Biochemist: A valine between two glycines marks this site on the lactose/cellobiose-specific IIB subunit of a Bacillota phosphotransferase system.

The target is: MKKILIACGSGVATSTVANQKISAYLDEHGFAGKYKIEQCQVSEVVEKSGNVDFCVSTTLVSGDVKCPVLAGLPLLTGVGLDKLYASILEEMQK

The starting antibody Fv is: VH: QVQLVQSGAEVKKPGSSVKVSCKASGGTSDAIILHWVRQAPGQGLEYLGYIDIESGIKNYNEKFKGRVTITADKSTSTAYMELSSLRSEDTAVYYCARFQLDDQGHMEIYWGQGTMVTVSS VL: DVVMTQSPLSLPVTLGQPASISCRSSQSFSSRYGPGSIYWFQQRPGQSPRRLIYKVSNRASGVPDRFSGSGSGTDFTLKISRVEAEDVGVYYCMQTYDFPPTFGQGTKLEIK

Co-folded model of the target and the binder:
């Protein structure tokens, strides 16, 4: 059971879209029921990072983060999205 | 309805700077990512960079990194592209565009009307 | 940067006949990460570009079904099954696989 943290700036709708995209991708690639996603504000990432396997953030994360952080902006821009999904699959397989 | 409205045409002298604005309105997404693309007369499209209006996160095409500055004012949903040290080859139509995944997973791409920037002595 | 190469650059077509435009990338967009991030735009004279095809083969909203996209790896194609007068303009492919996005040189479609 992998725990995934999704952090977005101020947009609740943006966080929900990112969650839906990652969930759909993981379900299509054989991980249905093998992960949990928590959404948070960017300001909460450092605190929550100790309890998750990795984070995908659509904005900058600063501070002493205790998990890998993947740059999630491609989920919004569409530029580099294939590479982001490849990185997510790598984290799922660790 | 997503709309992107750009500032008007500009005529500039070599060595000066230009600042083009792009105001986003409509749509349902909190995130507004604006991309800048230019097109010299009779030529193709060239990517400059983007900004996320809400977070201020930006990235530039390396070819322009020393001369282009992209900024935003989130209170007005407006992005600005400033190009410095203008040369005649910077004469182009400058477009802003909103490249964004919608809630159905489709890439939605909306273009502004373009801003003609003419650099001549 | 990924280089996108279009052919032909000029495409005169008889009204009602098919047209085909090729776009080739300098890097393979492997199926491991998906079908590739290829977009096609139409730019009518005096207008901004308009999206035709997203993600290789998906028509954008409001685009007639005479437009289709296909391809994989390094080779991608835009087809128009029956060219109409309103199809005159310049067609561009764009990749979004890698930053920065890059465009083909454009293909000018004209009616003979």
């Amino acid at each position: 059971m992998k725990k995934i943290l999704i952090a977005c700036g101020s947009g609740v709708a943006t966080s929900t879209v990112a969650n839906q995209k990652i969930s759909a991708y993981l379900d299509e690639h054989g991980f249905a029921g093998k992960y949990k996603i928590e959404q948070c504000q960017v300001s909460e990432v450092v605190e929550k990072s100790g309890n998750v396997d990795f984070c995908v953030s659509t904005t900058l994360v600063s501070g002493d983060v205790k998990c890998p952080v993947l740059a999630g902006l491609p989920l919004l821009t569409g530029v580099g999205l294939d590479k982001l999904y490849a990185s997510i699959l790598e984290e799922m397989q660790k | 309805q997503v709309q992107l409205v750009q500032s008007g045409a500009e005529v500039k002298k070599p060595g000066s700077s230009v600042k083009v604005s792009c105001k986003a309105s409509g749509g349902t997404s909190d995130a507004i990512i604006l991309h800048w693309v230019r097109q010299a007369p009779g030529q193709g499209l060239e990517y400059l960079g983007y900004i996320d209006i809400e977070s201020g996160i930006k990235n530039y095409n390396e070819k322009f990194k020393g001369r282009v500055t992209i900024t935003a004012d989130k209170s007005t949903s407006t992005a600005y592209m400033e190009l410095s040290s203008l040369r005649s080859e910077d004469t182009a139509v400058y477009y802003c565009a909103r490249f964004q995944l919608d809630d159905q997973g489709h890439m939605e791409i909306y273009w502004g009307q373009g801003t003609m920037v003419t650099v001549s002595s | 940067d990924v280089v996108m190469t279009q052919s032909p650059l000029s495409l005169p077509v008889t009204l009602g006949q098919p047209a085909s435009i090729s776009c080739r990338s300098s890097q393979s967009f492997s199926s491991r990460y998906g079908p590739g991030s290829i977009y096609w735009f139409q730019q009518r004279p005096g207008q901004s570009p308009r999206r035709l095809i997203y993600k290789v083969s998906n028509r954008a909203s409001g685009v007639p079904d005479r437009f289709s996209g296909s391809g994989s790896g390094t080779d991608f194609t835009l087809k128009i099954s029956r060219v109409e007068a309103e199809d005159v303009g310049v067609y561009y492919c764009m990749q979004t696989y890698d930053f920065p996005p890059t465009f083909g040189q454009g293909t000018k479609l004209e009616i003979k």

How do they meet?

Structural biologist: Every structure and effect here comes from comparing computed models, with nothing measured. Numbering runs sequentially along each chain. That valine, target Val79, lies against light Thr96, Phe99 and Pro101, while the heavy chain covers target Leu73, Leu76 and Thr77.

Biochemist: Each trial modifies the incumbent, the best design so far. What about heavy leucine 101 to methionine with light threonine 96 to isoleucine?

Structural biologist: Predicted affinity is lower. Heavy Leu101 meets target Lys21, and light Thr96 shares a backbone hydrogen bond with target Gly80. The variant has no reliable placement, leaving the cause open.

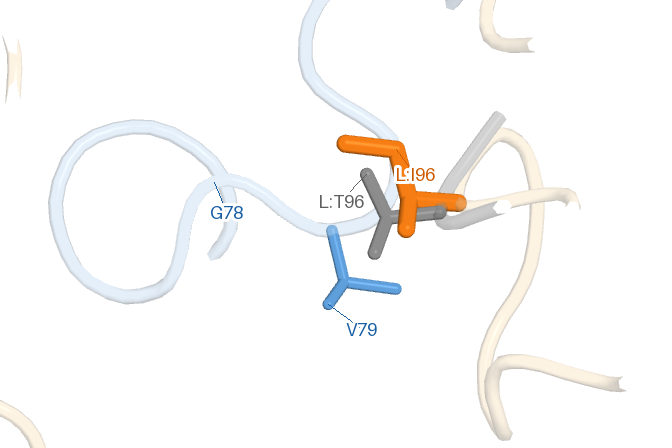
Light threonine 96 to isoleucine, with the old side chain gray, the new orange, and target Gly78 and Val79 blue. Throughout, dashed lines are the polar contacts of just the one model drawn; a bond that most other predictions lack is treated as absent in the text.

Biochemist: Heavy aspartate 30 to lysine and glutamine 100 to tryptophan?

Structural biologist: Computed binding goes down. Heavy Asp30 only grazes target Ala13 and Thr14, and heavy Gln100 has no steady partner. With the new pose uncertain, contacts explain little.

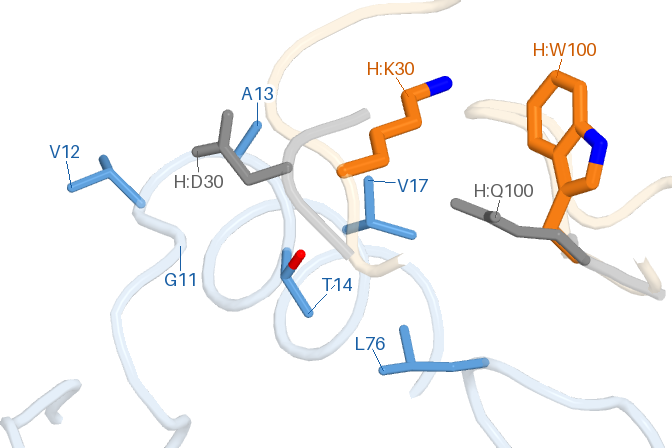
Heavy aspartate 30 to lysine and glutamine 100 to tryptophan, overlaid on the earlier pose near target Ala13 and Thr14.

Biochemist: Heavy tyrosine 50 to lysine with light glycine 36 to arginine?

Structural biologist: Predicted affinity is far lower, with no dependable pose. Heavy Tyr50 rests on target Leu73, a nonpolar partner that probably suits a ring better than a charge. Light Gly36, skimming target Asp82, could also matter.

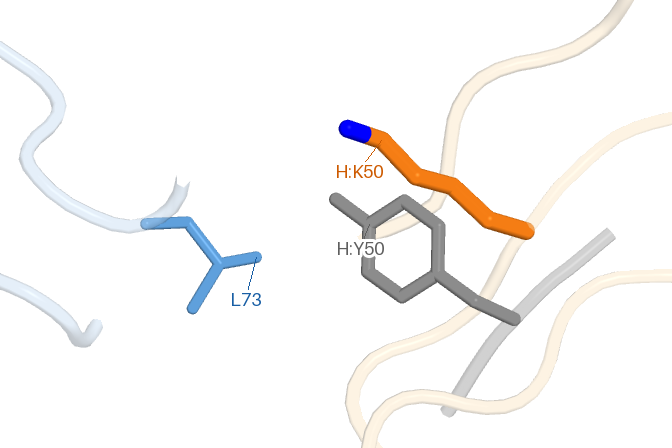
Heavy tyrosine 50 to lysine beside target Leu73.

Biochemist: Heavy aspartate 30 to threonine, isoleucine 33 to tyrosine and isoleucine 57 to asparagine?

Structural biologist: Together they bring computed binding down. Heavy Ile33 fits against target Leu76 and Thr77, and heavy Ile57 against target Thr59. Tyrosine may be too bulky, but the variant's placement is unresolved.

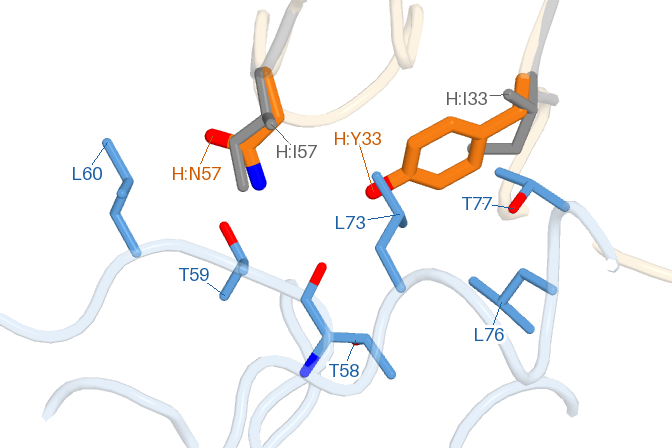
Heavy isoleucine 33 to tyrosine and isoleucine 57 to asparagine, overlaid on the earlier pose near target Thr59 and Leu76.

Biochemist: Heavy leucine 101 to tryptophan with light glycine 36 to tyrosine?

Structural biologist: Computed binding goes up, making this the incumbent. In CDR-H3, tryptophan keeps target Lys21, reaches Leu81 and hydrogen-bonds to the Leu75 backbone. In CDR-L1, where glycine offers almost nothing, tyrosine meets target Tyr25, Leu81, Asp82 and Tyr85, and its backbone hydrogen-bonds to Asp82. Both rings plausibly bury exposed helix surface, though neither earns sole credit.

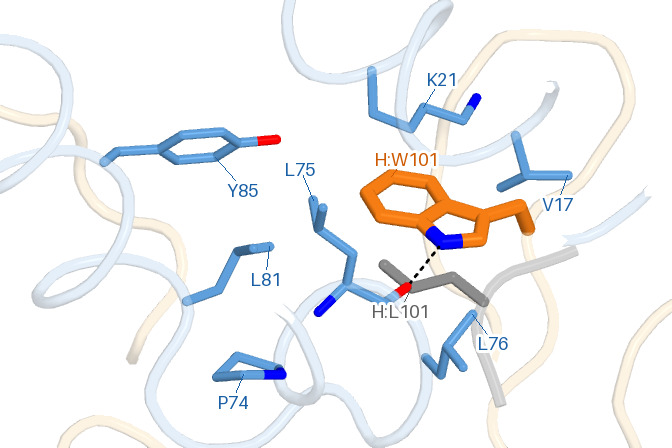
Heavy leucine 101 to tryptophan among target Lys21, Leu75 and Leu81.

Biochemist: Heavy threonine 28 to asparagine and tryptophan 101 to tyrosine?

Structural biologist: That pair has lower predicted affinity. Neither residue at heavy 28 steadily engages the target. Tyrosine retains target Lys21 but loses Leu81 and the Leu75 hydrogen bond, suggesting that the larger indole fits better.

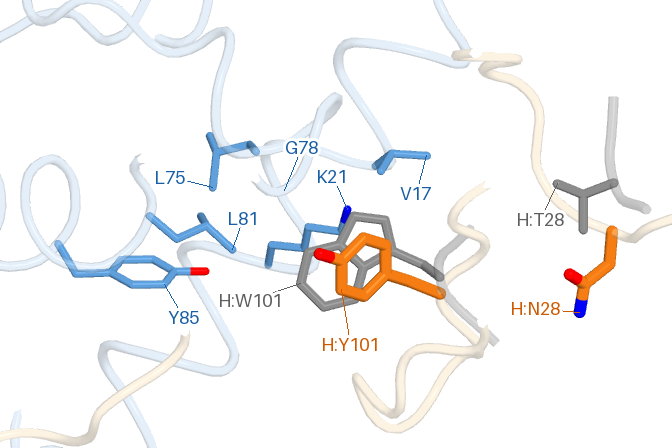
Heavy tryptophan 101 to tyrosine and threonine 28 to asparagine, with target Lys21, Leu75 and Leu81.

Biochemist: Light glycine 34 to histidine and tyrosine 97 to threonine?

Structural biologist: Computed binding goes down sharply, and no trustworthy pose emerges. Light Gly34 brushes target Asp82, while light Tyr97 lies across target Asp82 and Lys83. Threonine may be too short, or histidine may disturb its loop.

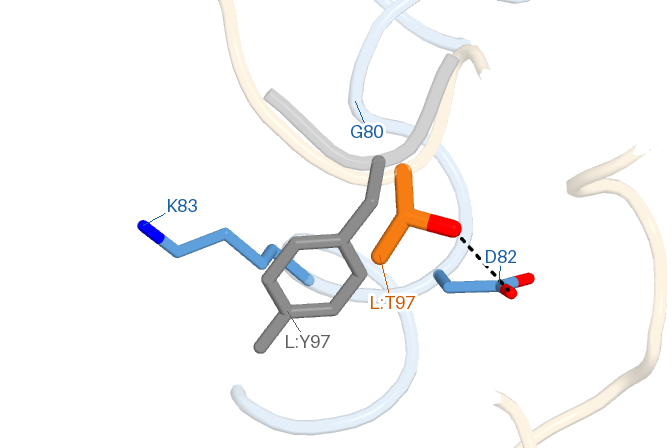
Light tyrosine 97 to threonine near target Asp82 and Lys83.

Biochemist: Heavy isoleucine 33 to leucine and tryptophan 101 to isoleucine?

Structural biologist: Predicted affinity comes out lower. Leucine preserves the contacts with target Leu76 and Thr77, but isoleucine keeps only target Lys21, again suggesting that the indole matters. Heavy Tyr50 and Met107 also lose target Leu73 and Gly78, respectively.

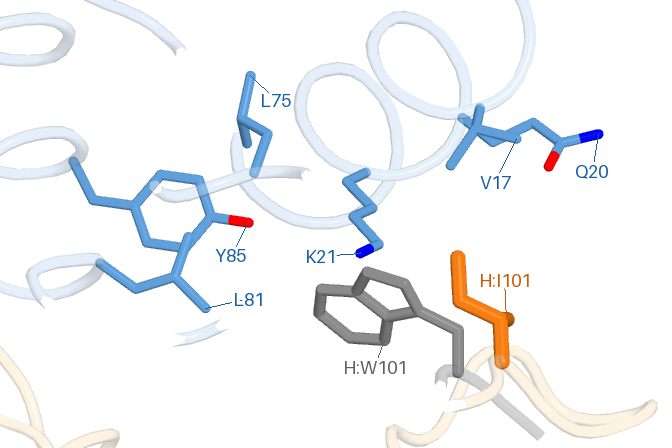
Heavy tryptophan 101 to isoleucine near target Lys21, Leu75 and Leu81.

Biochemist: Light tyrosine 33 to arginine and serine 37 to aspartate?

Structural biologist: The result is much lower predicted affinity. In the incumbent, light Tyr33 touches target Ala86 and Leu89, and light Ser37 hydrogen-bonds to target Asp82. A second carboxylate there could be repelled, although the variant cannot be placed confidently.

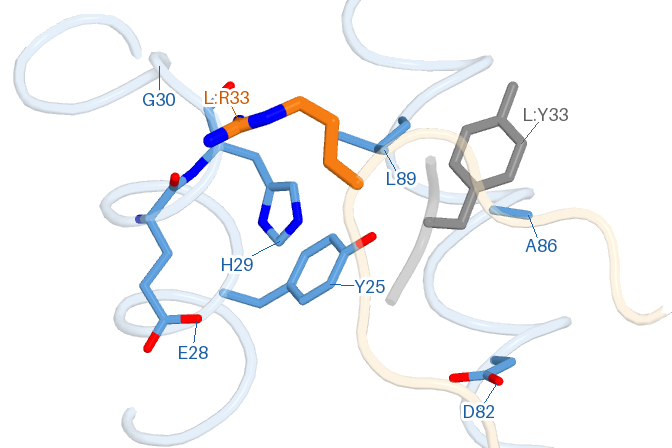
Light tyrosine 33 to arginine, overlaid on the earlier pose near target Ala86 and Leu89.

Biochemist: Heavy isoleucine 33 to valine with light tyrosine 97 to glutamine?

Structural biologist: Computed binding is essentially unchanged, so the incumbent stays. The smaller valine still reaches target Leu76 and Thr77. Glutamine keeps target Lys83 without Asp82, and light Tyr36 loses target Tyr25. Those losses seem tolerable, or are offset.

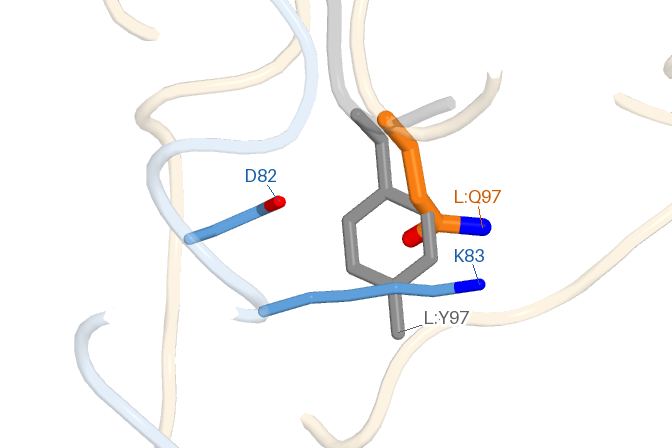
Light tyrosine 97 to glutamine beside target Asp82 and Lys83.

Biochemist: Heavy aspartate 30 to phenylalanine and tyrosine 50 to glycine?

Structural biologist: Computed binding goes down steeply, leaving the pose uncertain. Heavy Asp30 hardly reaches target Ala13 and Val17, whereas heavy Tyr50 covers target Leu73 and Thr77. Removing that ring is the likelier cause, though it is not isolated.

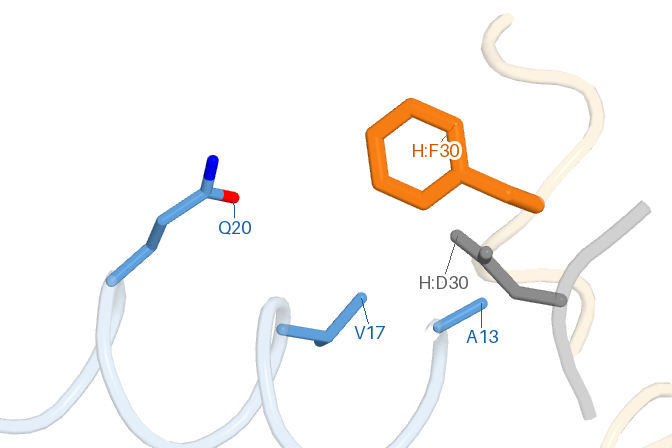
Heavy aspartate 30 to phenylalanine near target Ala13, Val17 and Gln20.

Biochemist: Heavy aspartate 52 to valine and serine 55 to leucine, plus light arginine 32 to lysine?

Structural biologist: Predicted affinity is higher, and all three carry forward. Neither CDR-H2 position starts with a steady partner; now leucine rests on target Thr14, and valine grazes target Thr14, Leu73, Leu76 and Thr77. Lysine drops arginine's faint contacts. Heavy Ala31 gains target Thr14, and heavy Ile57 target Leu73. Added nonpolar coverage may outweigh the losses, which include heavy Trp101's hydrogen bond.

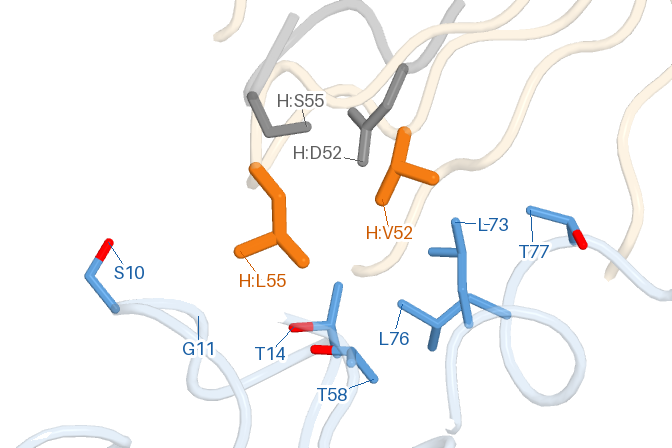
Heavy serine 55 to leucine and aspartate 52 to valine near target Thr14, Leu73 and Leu76.

Biochemist: Heavy aspartate 30 to serine and leucine 55 to phenylalanine?

Structural biologist: Here predicted affinity is lower. Serine loses a glancing touch on target Ala13, and heavy Ala31 leaves target Thr14. Yet phenylalanine keeps target Thr14 and adds Ser10, and heavy Trp101 regains its hydrogen bond, so the contacts give no clear explanation.

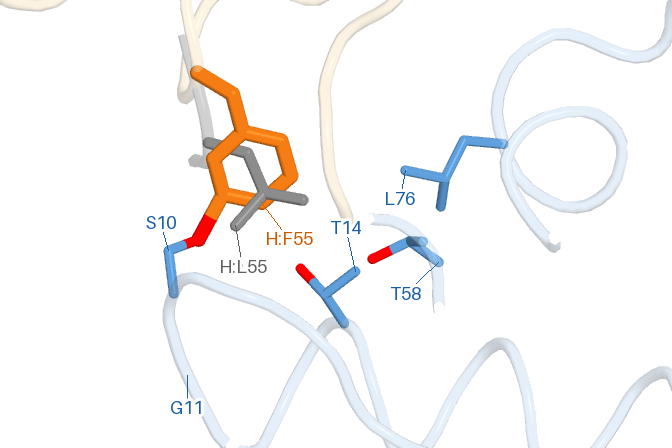
Heavy leucine 55 to phenylalanine beside target Ser10 and Thr14.

Biochemist: Heavy isoleucine 57 to tyrosine with light phenylalanine 99 to alanine?

Structural biologist: Computed binding goes a long way down. Tyrosine trades target Leu73 for packing and a hydrogen bond at Thr59. Alanine scarcely reaches target Val79, which phenylalanine covers, and light Thr96 loses it too. Uncovering that valine probably costs more than the new bond returns.

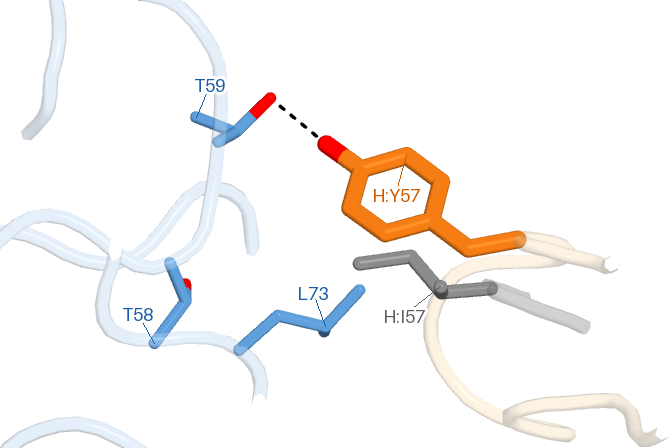
Heavy isoleucine 57 to tyrosine near target Thr59 and Leu73.

Biochemist: Heavy glycine 105 to leucine with light aspartate 98 to tyrosine?

Structural biologist: They leave predicted affinity far lower. Leucine gains target Val17 and Gln20, which glycine misses, and its backbone hydrogen-bonds to target Lys21. Tyrosine meets target Asp82 but forfeits the salt bridge to Lys83. The pose shifts, taking heavy His35 off target Thr77. Either the lost charge pair or the shift could be responsible.

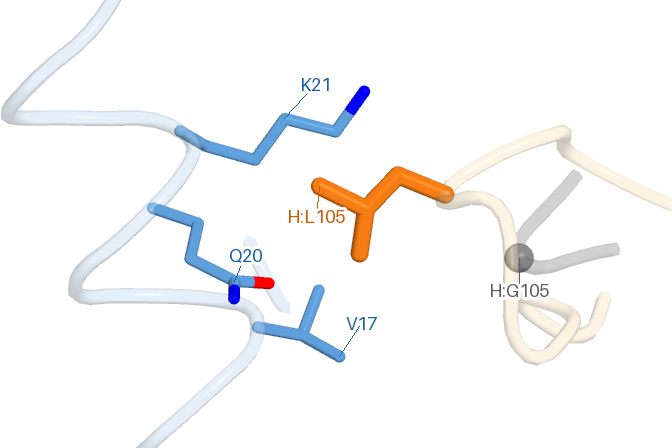
Heavy glycine 105 to leucine near target Val17, Gln20 and Lys21, with the old binder overlaid on the new pose.

Biochemist: Heavy isoleucine 33 to valine with light glycine 34 to glutamine?

Structural biologist: Computed binding goes up, and both are kept. Valine touches target Leu76 and Thr77, where the incumbent's isoleucine meets only Leu76. Glutamine lacks even glycine's faint contact with target Asp82. Heavy Trp101 recovers target Leu81 and its Leu75 hydrogen bond, and heavy Leu55 gains target Gly9, though heavy Ala31 loses target Thr14. The interface may settle more snugly, but valine's earlier pairing is neutral, so credit stays uncertain.

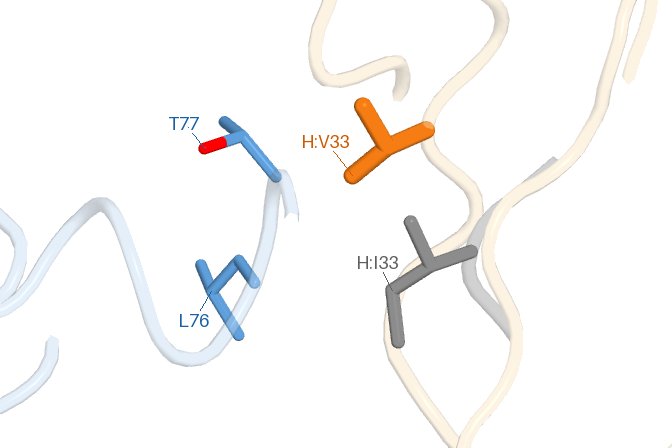
Heavy isoleucine 33 to valine against target Leu76 and Thr77.

Biochemist: Which design comes out best overall?

Structural biologist: This incumbent, with far higher predicted affinity than the start: VH: QVQLVQSGAEVKKPGSSVKVSCKASGGTSDAIVLHWVRQAPGQGLEYLGYIVIELGIKNYNEKFKGRVTITADKSTSTAYMELSSLRSEDTAVYYCARFQWDDQGHMEIYWGQGTMVTVSS VL: DVVMTQSPLSLPVTLGQPASISCRSSQSFSSKYQPYSIYWFQQRPGQSPRRLIYKVSNRASGVPDRFSGSGSGTDFTLKISRVEAEDVGVYYCMQTYDFPPTFGQGTKLEIK

It carries heavy Val33, Val52, Leu55 and Trp101 with light Lys32, Gln34 and Tyr36, and its interface is confidently modelled.

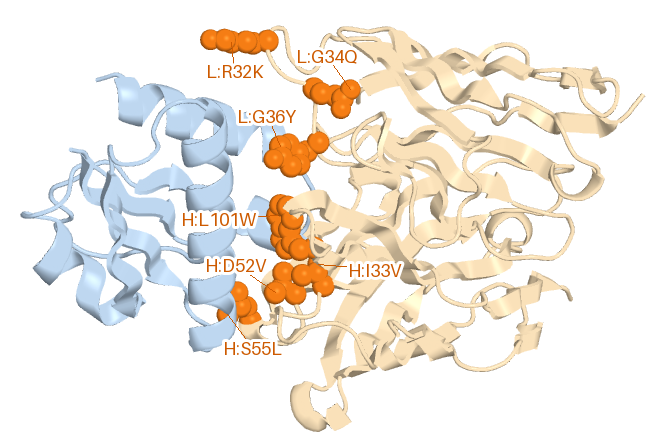
The final complex, target pale blue and binder pale orange, with side chains that differ from the start as orange spheres.

Biochemist: So what does this target want?

Structural biologist: The predictions favor large aromatics around target Leu81: tryptophan at heavy 101 and tyrosine at light 36. They favor compact nonpolar residues at heavy 33 and 52, leucine at heavy 55, heavy Tyr50 over target Leu73, and light Phe99 over target Val79. The target's charges suit polar partners, light Ser37 for target Asp82 and light Asp98 for target Lys83.

Because the substitutions come in groups, these preferences are inferences. The models argue against removing those rings, enlarging heavy 33 or 55 to an aromatic, putting an acid beside target Asp82, or trading the salt bridge for packing elsewhere.